The target is an EthD family reductase from Chloroflexota.

Target sequence: MIKLTFVFRRPKHIADFEEHWANEFVPLVEQLPGLCRVSVAVVIGEPSGPSNFYKLHELYFSDRAALDAALASAQGVQAEQLLKTFAADITTLLFSEHFEEDVRAGTTV

Starting minibinder sequence: QEFKSEREAFAEFGLVYYLLRKALQRTGDGDPELRQVYEAYRKAFKAFDRDQSDANYDDVFAAYQRAREELRKQ

Predicted complex (target, then binder):
């Protein structure tokens, strides 16, 4: 799978970030063509204490062609423009090949 | 009250905001209680984000507890 990762640094006003991100950005990116999976993680800290990172938002696509089509779509262009209005200075975008495996698949506890 | 730090509280409050918004999107106008819980949470979260006073913490934590209870019903 191919994965697009948004790494958000801690915003100055977290509630204002969430209002733009959860209310506007999330619905828009969930309309991306070819989107297979979404994961959201909020950062609770680092081994040394507080973190300058706030949130990981990850979008999964079957292959590179699906990712490229999503980014070129009307929804993808609109999502990028919207992101720049509220998070341009705190966002790192990453493209990665994603592989996962359950070490204990089929175990029920 | 059980959070180890203000940043851990903010992380949990942010996650609950997102979960409430997702639930509200699924139900639309068909769940007035969910909408009331969301609006109360949104207001308390914004107030605490602007001013981390004890009073604002108590308000957002109470709203957070109601939000978690409502989310369990969804």
């Amino acid at each position: 799978m191919i994965k697009l990762t948004f790494v958000f640094r801690r915003p100055k006003h977290i509630a204002d970030f969430e209002e733009h991100w959860a209310n506007e950005f999330v619905p828009l990116v969930e309309q991306l063509p070819g989107l297979c999976r979404v994961s959201v993680a909020v950062v609770i800290g680092e081994p040394s204490g507080p973190s300058n990172f706030y949130k990981l938002h990850e979008l999964y696509f079957s292959d590179r062609a699906a990712l490229d089509a999503a980014l070129a779509s009307a929804q993808g262009v609109q999502a990028e423009q919207l992101l720049k209005t509220f998070a341009a200075d705190i966002t790192t975008l990453l493209f990665s090949e994603h592989f996962e495996e359950d070490v204990r698949a089929g175990t029920t506890v | 009250q059980e959070f180890k730090s203000e940043r851990e509280a903010f992380a949990e409050f942010g996650l609950v905001y997102y979960l409430l918004r997702k639930a509200l999107q699924r139900t639309g106008d068909g769940d007035p209680e969910l909408r009331q819980v969301y609006e109360a949470y949104r207001k308390a979260f914004k107030a605490f984000d602007r001013d981390q006073s004890d009073a604002n913490y108590d308000d957002v934590f109470a709203a957070y507890q109601r939000a978690r209870e409502e989310l369990r019903k969804q």

Every structure and outcome below reflects a computational model's picture of the interface, not a laboratory measurement.

In the starting binder, the first parent sequence, Arg7 lies against target Arg10 and Pro50 and hydrogen-bonds to the Ser51 backbone. What does Arg7→Gln do?

Prediction: The edit is predicted to stabilize the complex and is carried forward. Gln7 hydrogen-bonds to target Arg10 and the backbones of Ser51 and Phe53, and packs against Ile44 and Ser51. Replacing repulsion between positive charges with hydrogen bonding probably explains the gain. Binder Arg50 also gains a salt bridge to target Asp16.

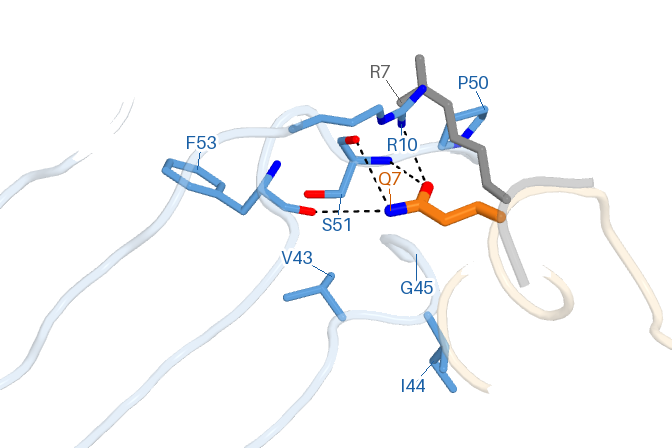
Arg7→Gln, with the old side chain gray, the new one orange, and target residues including Arg10, Ile44, Ser51 and Phe53 blue. In every panel, a dashed line is a polar contact in that particular model; some don't hold up in repeat predictions, and the text doesn't count them.

Binder Ala11, in the first helix, rests against target Val42 and Ile44. How does Ala11→Leu fare?

Prediction: It is predicted to destabilize the complex greatly, so Ala11 stays. Leu11 touches target Val42 and Tyr54, while binder Gln7 loses its contacts with target Ile44 and Ser51. The larger side chain seems to disturb a close fit.

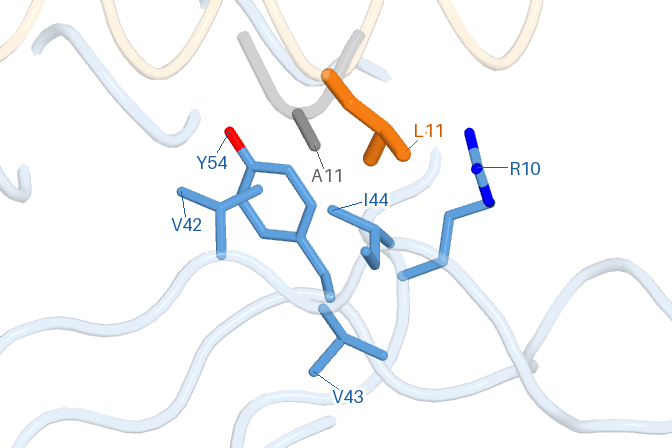
Ala11→Leu beside target Val42, Ile44 and Tyr54.

Binder Tyr38, in the second helix, only grazes target Asn23. What follows from Tyr38→Phe?

Prediction: Stability is predicted to be about the same, and Tyr38 is retained. Phe38 is equally peripheral, suggesting that the hydroxyl adds little here.

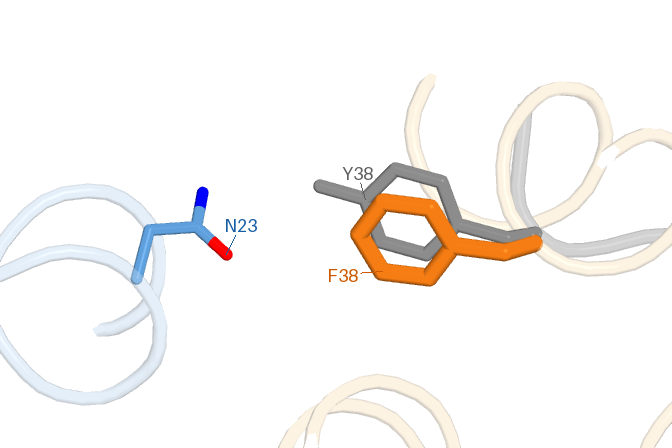
Tyr38→Phe beside target Asn23.

Further along that helix, binder Phe45 covers target Ile14, Ala15 and Glu18. What is the effect of Phe45→Val?

Prediction: This edit is predicted to strongly destabilize the complex and is dropped. Val45 scarcely reaches target Ala15, and binder Tyr17 loses its hydrogen bond to target Asn23. Valine is probably too short to replace the ring's broad packing surface.

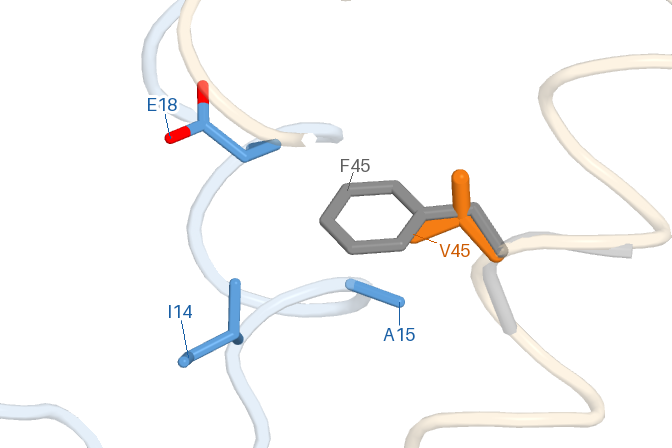
Phe45→Val with target Ile14, Ala15 and Glu18.

Binder Thr27, in the first helix, makes no lasting contact with the target. What does Thr27→Val do?

Prediction: Predicted stability is essentially unchanged, and the parent sequence stands. Val27 does not engage the target either, which likely explains the indifference.

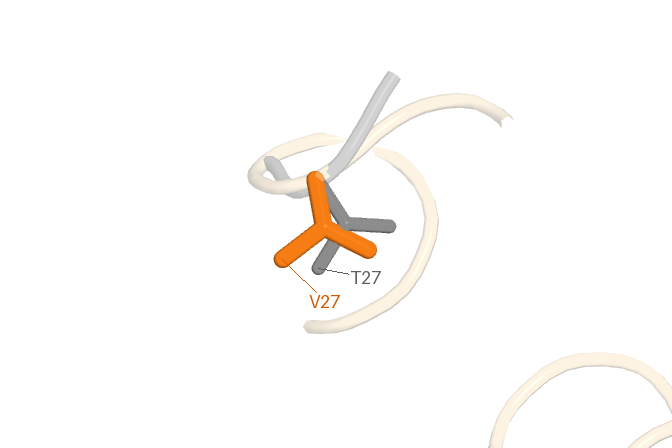
Thr27→Val, with no target residue near enough to draw.

Binder Phe10 touches target Ile14, binder Phe45 covers target Ile14, Ala15 and Glu18, and binder Arg50 bonds with target His13 and Asp16. How does the variant Phe10→Val/Phe45→Leu/Arg50→Asn compare?

Prediction: The combination is predicted to destabilize the complex and is set aside. Val10 contacts target Ile14 and Tyr54, Leu45 keeps only target Ala15, and Asn50 disengages. Reduced packing at position 45 would agree with Phe45→Val, but the edits' effects cannot be separated.

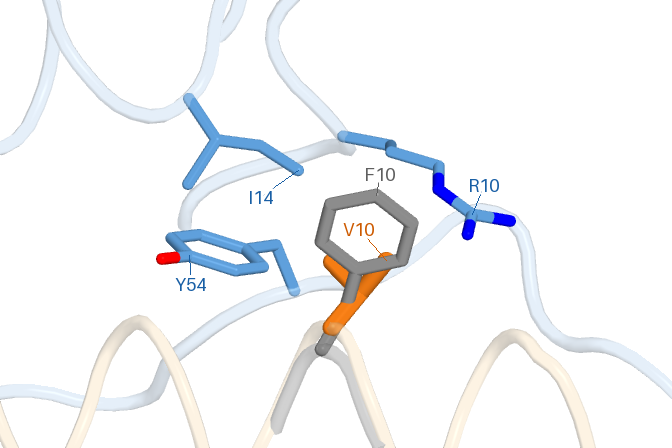
Phe10→Val with target Arg10, Ile14 and Tyr54.

Binder Gln7 hydrogen-bonds to target Arg10 and the Ser51 and Phe53 backbones, and touches Ile44. What happens with Gln7→Asp?

Prediction: Aspartate is predicted to destabilize the complex, so glutamine remains. Asp7 forms a salt bridge with target Arg10, touches Pro50 and keeps the Ser51 hydrogen bond, but loses Phe53 and Ile44. Glutamine's reach and hydrogen-donating amide apparently matter more than a complementary charge.

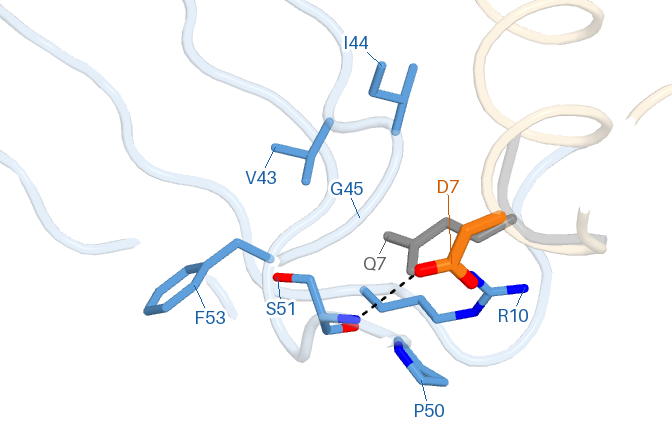
Gln7→Asp among target Arg10, Ile44, Pro50, Ser51 and Phe53.

Binder Gly14, in the first helix, sits just within reach of target Glu18 and Tyr54. What does Gly14→Val bring?

Prediction: It is predicted to destabilize the complex severely and is discarded. Val14 packs against target Glu18, Val42 and Tyr54, but binder Leu15 comes away from target Val42. Despite its new contacts, the branched side chain may wedge the surfaces apart.

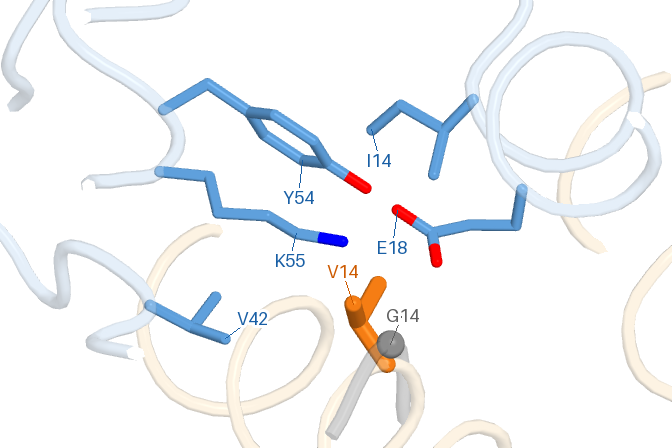
Gly14→Val facing target Glu18, Val42 and Tyr54.

Binder Leu15 touches target Val42, binder Tyr18 lies on target Trp21, Val26 and Val40, and binder Lys22 forms a salt bridge with target Glu30. How does Leu15→Ala/Tyr18→Phe/Lys22→Arg fare?

Prediction: Together these edits are predicted to destabilize the complex, and none is kept. Ala15 loses contact, Phe18 trades target Val40 for Ala22, and Arg22 preserves the salt bridge. Thinner hydrophobic packing on the target's strand is a plausible cause, though no edit is isolated here.

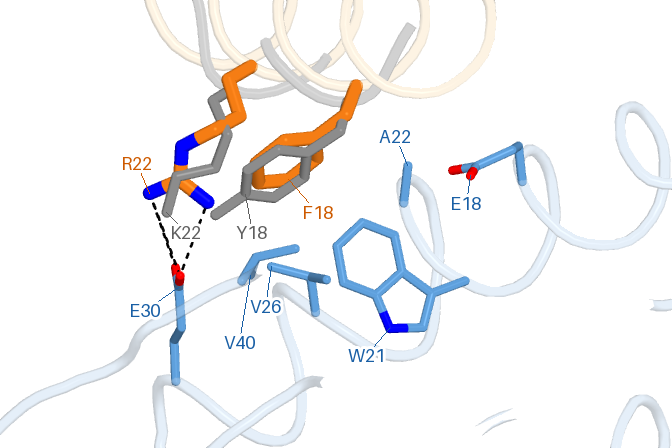
Tyr18→Phe/Lys22→Arg with target Trp21, Ala22, Val26, Glu30 and Val40.

The methyl group of binder Ala11 meets target Val42 and Ile44. What about Ala11→Val?

Prediction: Valine is predicted to destabilize the complex, and alanine stays. Val11 holds only target Val42, while binder Gln7 loses packing on target Ile44 and Ser51 and its hydrogen bond to Phe53. Both valine and leucine unsettle Gln7, suggesting that this site has little spare room.

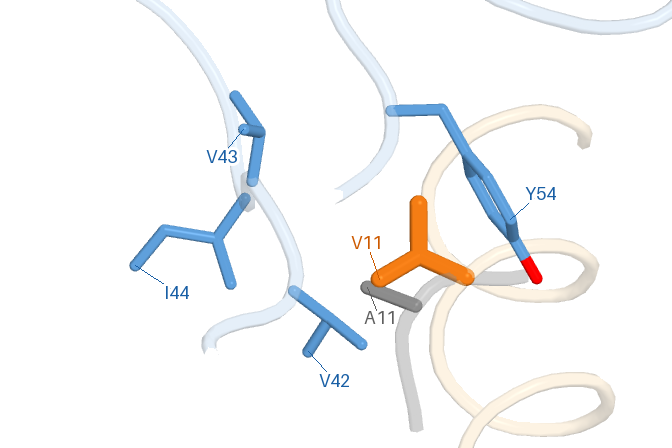
Ala11→Val beside target Val42, Ile44 and Tyr54.

Binder Gln25, in the first helix, brushes target Ala22, Asn23 and Pro27. What results from Gln25→Arg?

Prediction: Arginine is predicted to stabilize the complex and joins the parent sequence. Arg25 hydrogen-bonds to the backbone of target Ala22 and lies against Pro27. No salt bridge appears, so the benefit probably comes from its longer reach.

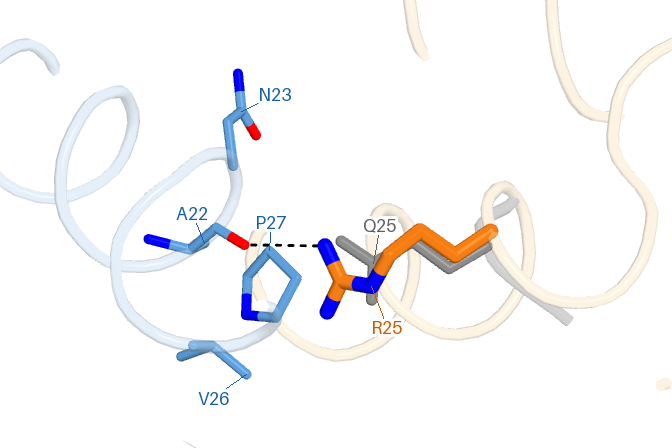
Gln25→Arg with target Ala22, Asn23, Val26 and Pro27.

Binder Asp29 occupies a loop and has no persistent target partner. What does Asp29→Gly do?

Prediction: The edit is predicted to be roughly neutral and is not adopted. Gly29 likewise has no partner. Binder Tyr38 loses a hydrogen bond to target Asn23, apparently at little cost.

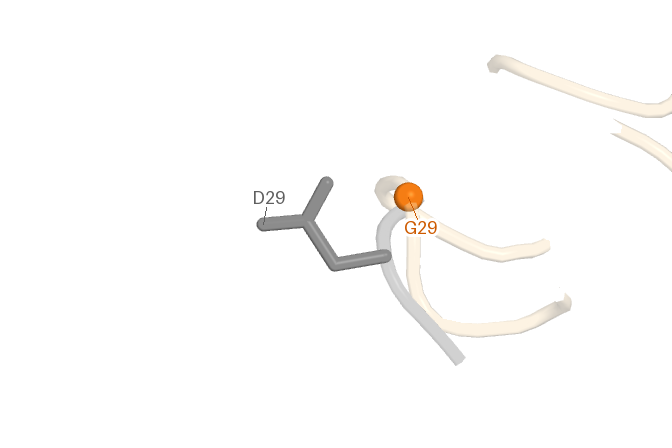
Asp29→Gly, with no target residue close enough to show.

Binder Lys22 pairs with target Glu30. How does Lys22→Arg fare alone?

Prediction: Little change in stability is predicted, so the parent sequence stands. Arg22 makes no consistent target contact, implying that the salt bridge is dispensable. This also points to the edits at positions 15 and 18 as likelier causes of the earlier combined loss.

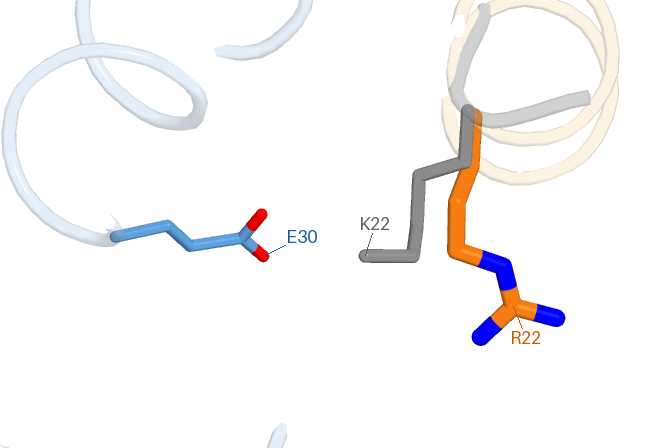
Lys22→Arg with target Glu30.

Binder Ala11 meets target Val42 and Ile44, and binder Tyr17 lies along target Glu18 and Glu19. Binder Tyr17 and Arg21 both touch target Ala22 and hydrogen-bond to Asn23. What follows from Ala11→Leu/Tyr17→Leu/Arg21→Tyr?

Prediction: This variant is predicted to greatly destabilize the complex and is dropped. The binder cannot be placed reliably, so contacts offer no explanation. Ala11→Leu was very damaging alone and may suffice, leaving the other edits' roles unknown.

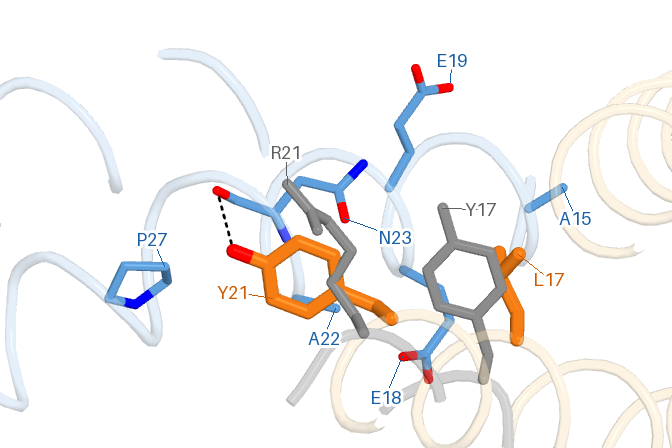
Tyr17→Leu/Arg21→Tyr with target Glu18, Glu19, Ala22 and Asn23.

Binder Arg21 packs against target Ala22 and, like binder Tyr38, hydrogen-bonds to target Asn23, while binder Lys22 pairs with target Glu30. What is the effect of Arg21→Ala/Lys22→Arg/Tyr38→Lys?

Prediction: The set is predicted to stabilize the complex, and all three edits are kept. Ala21 still touches target Ala22, Lys38 hydrogen-bonds to target Asn23, and Arg22 has no regular partner. Crowding around Asn23 may ease, but the contacts do not clearly explain the gain, and no single edit can be credited.

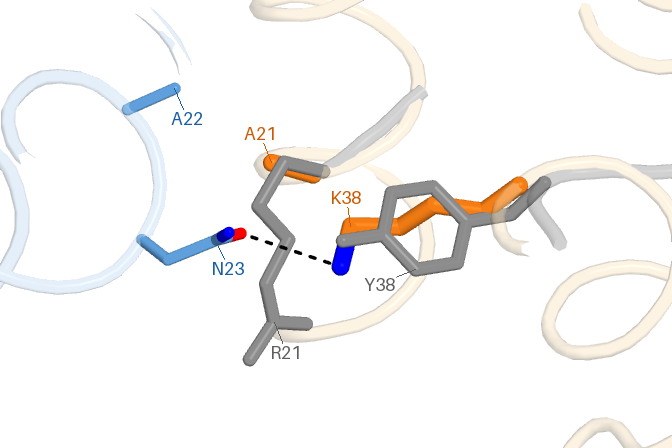
Arg21→Ala/Tyr38→Lys beside target Ala22 and Asn23.

Binder Asp49, in the second helix, touches target His13, Ile14 and Ala15 and hydrogen-bonds to the Ile14 and Ala15 backbones. What does Asp49→Phe do?

Prediction: Phenylalanine is predicted to sharply destabilize the complex, so Asp49 remains. Phe49 still touches target Ile14 and Ala15 but cannot make the hydrogen bonds, and binder Lys38 loses its bond to target Asn23. The carboxylate probably caps exposed backbone NH groups at the start of the target's helix, which a nonpolar ring cannot do.

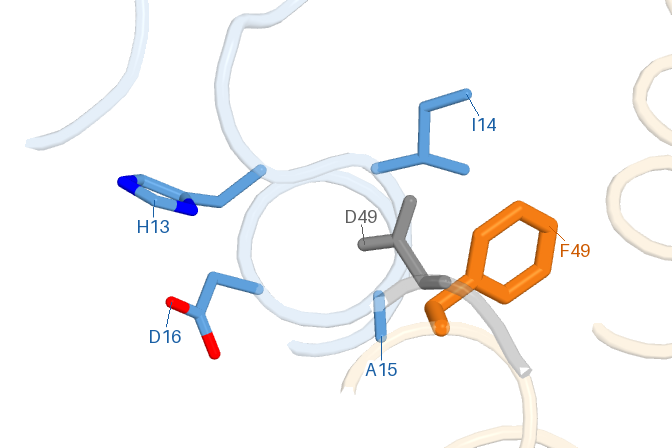
Asp49→Phe with target His13, Ile14, Ala15 and Asp16.

The best design carries Arg7→Gln/Arg21→Ala/Lys22→Arg/Gln25→Arg/Tyr38→Lys and is predicted to form a far more stable complex than the starting binder.

Final sequence: QEFKSEQEAFAEFGLVYYLLARALRRTGDGDPELRQVKEAYRKAFKAFDRDQSDANYDDVFAAYQRAREELRKQ

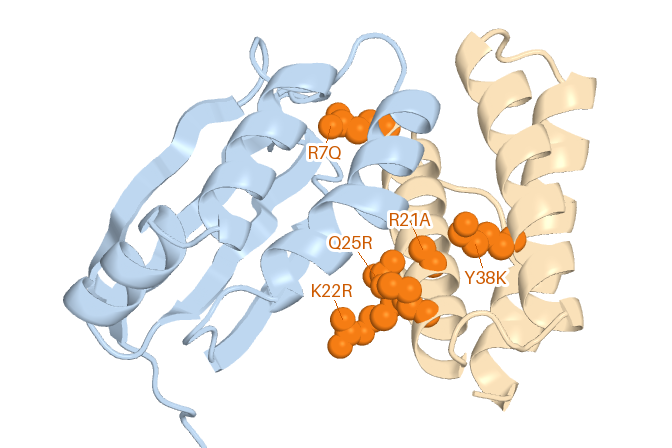
The final complex, with the target pale blue, the binder pale orange, and side chains that differ from the start as orange spheres.

On the binder's first helix, the predictions favor a neutral amide at position 7, facing target Arg10 and the loop around Ser51, over arginine or aspartate. They favor very small residues at positions 11 and 14, and arginine's reach at 25, toward target Ala22 and Pro27. Binder Phe10, Leu15, Tyr17 and Tyr18 supply packing that seems worth keeping, although they were edited only in combinations.

On the second helix, the predictions favor a broad aromatic side chain at position 45 and aspartate at 49, both against target Ile14 and Ala15. Binder Ala21 and Lys38 are favored near target Ala22 and Asn23, as a set with Arg22. The single edits at binder positions 22, 27 and 29 make little predicted difference. The changes to avoid are added bulk at 11 or 14, a smaller side chain at 45, and loss of the hydrogen bonds from 7 and 49 to the target's backbone.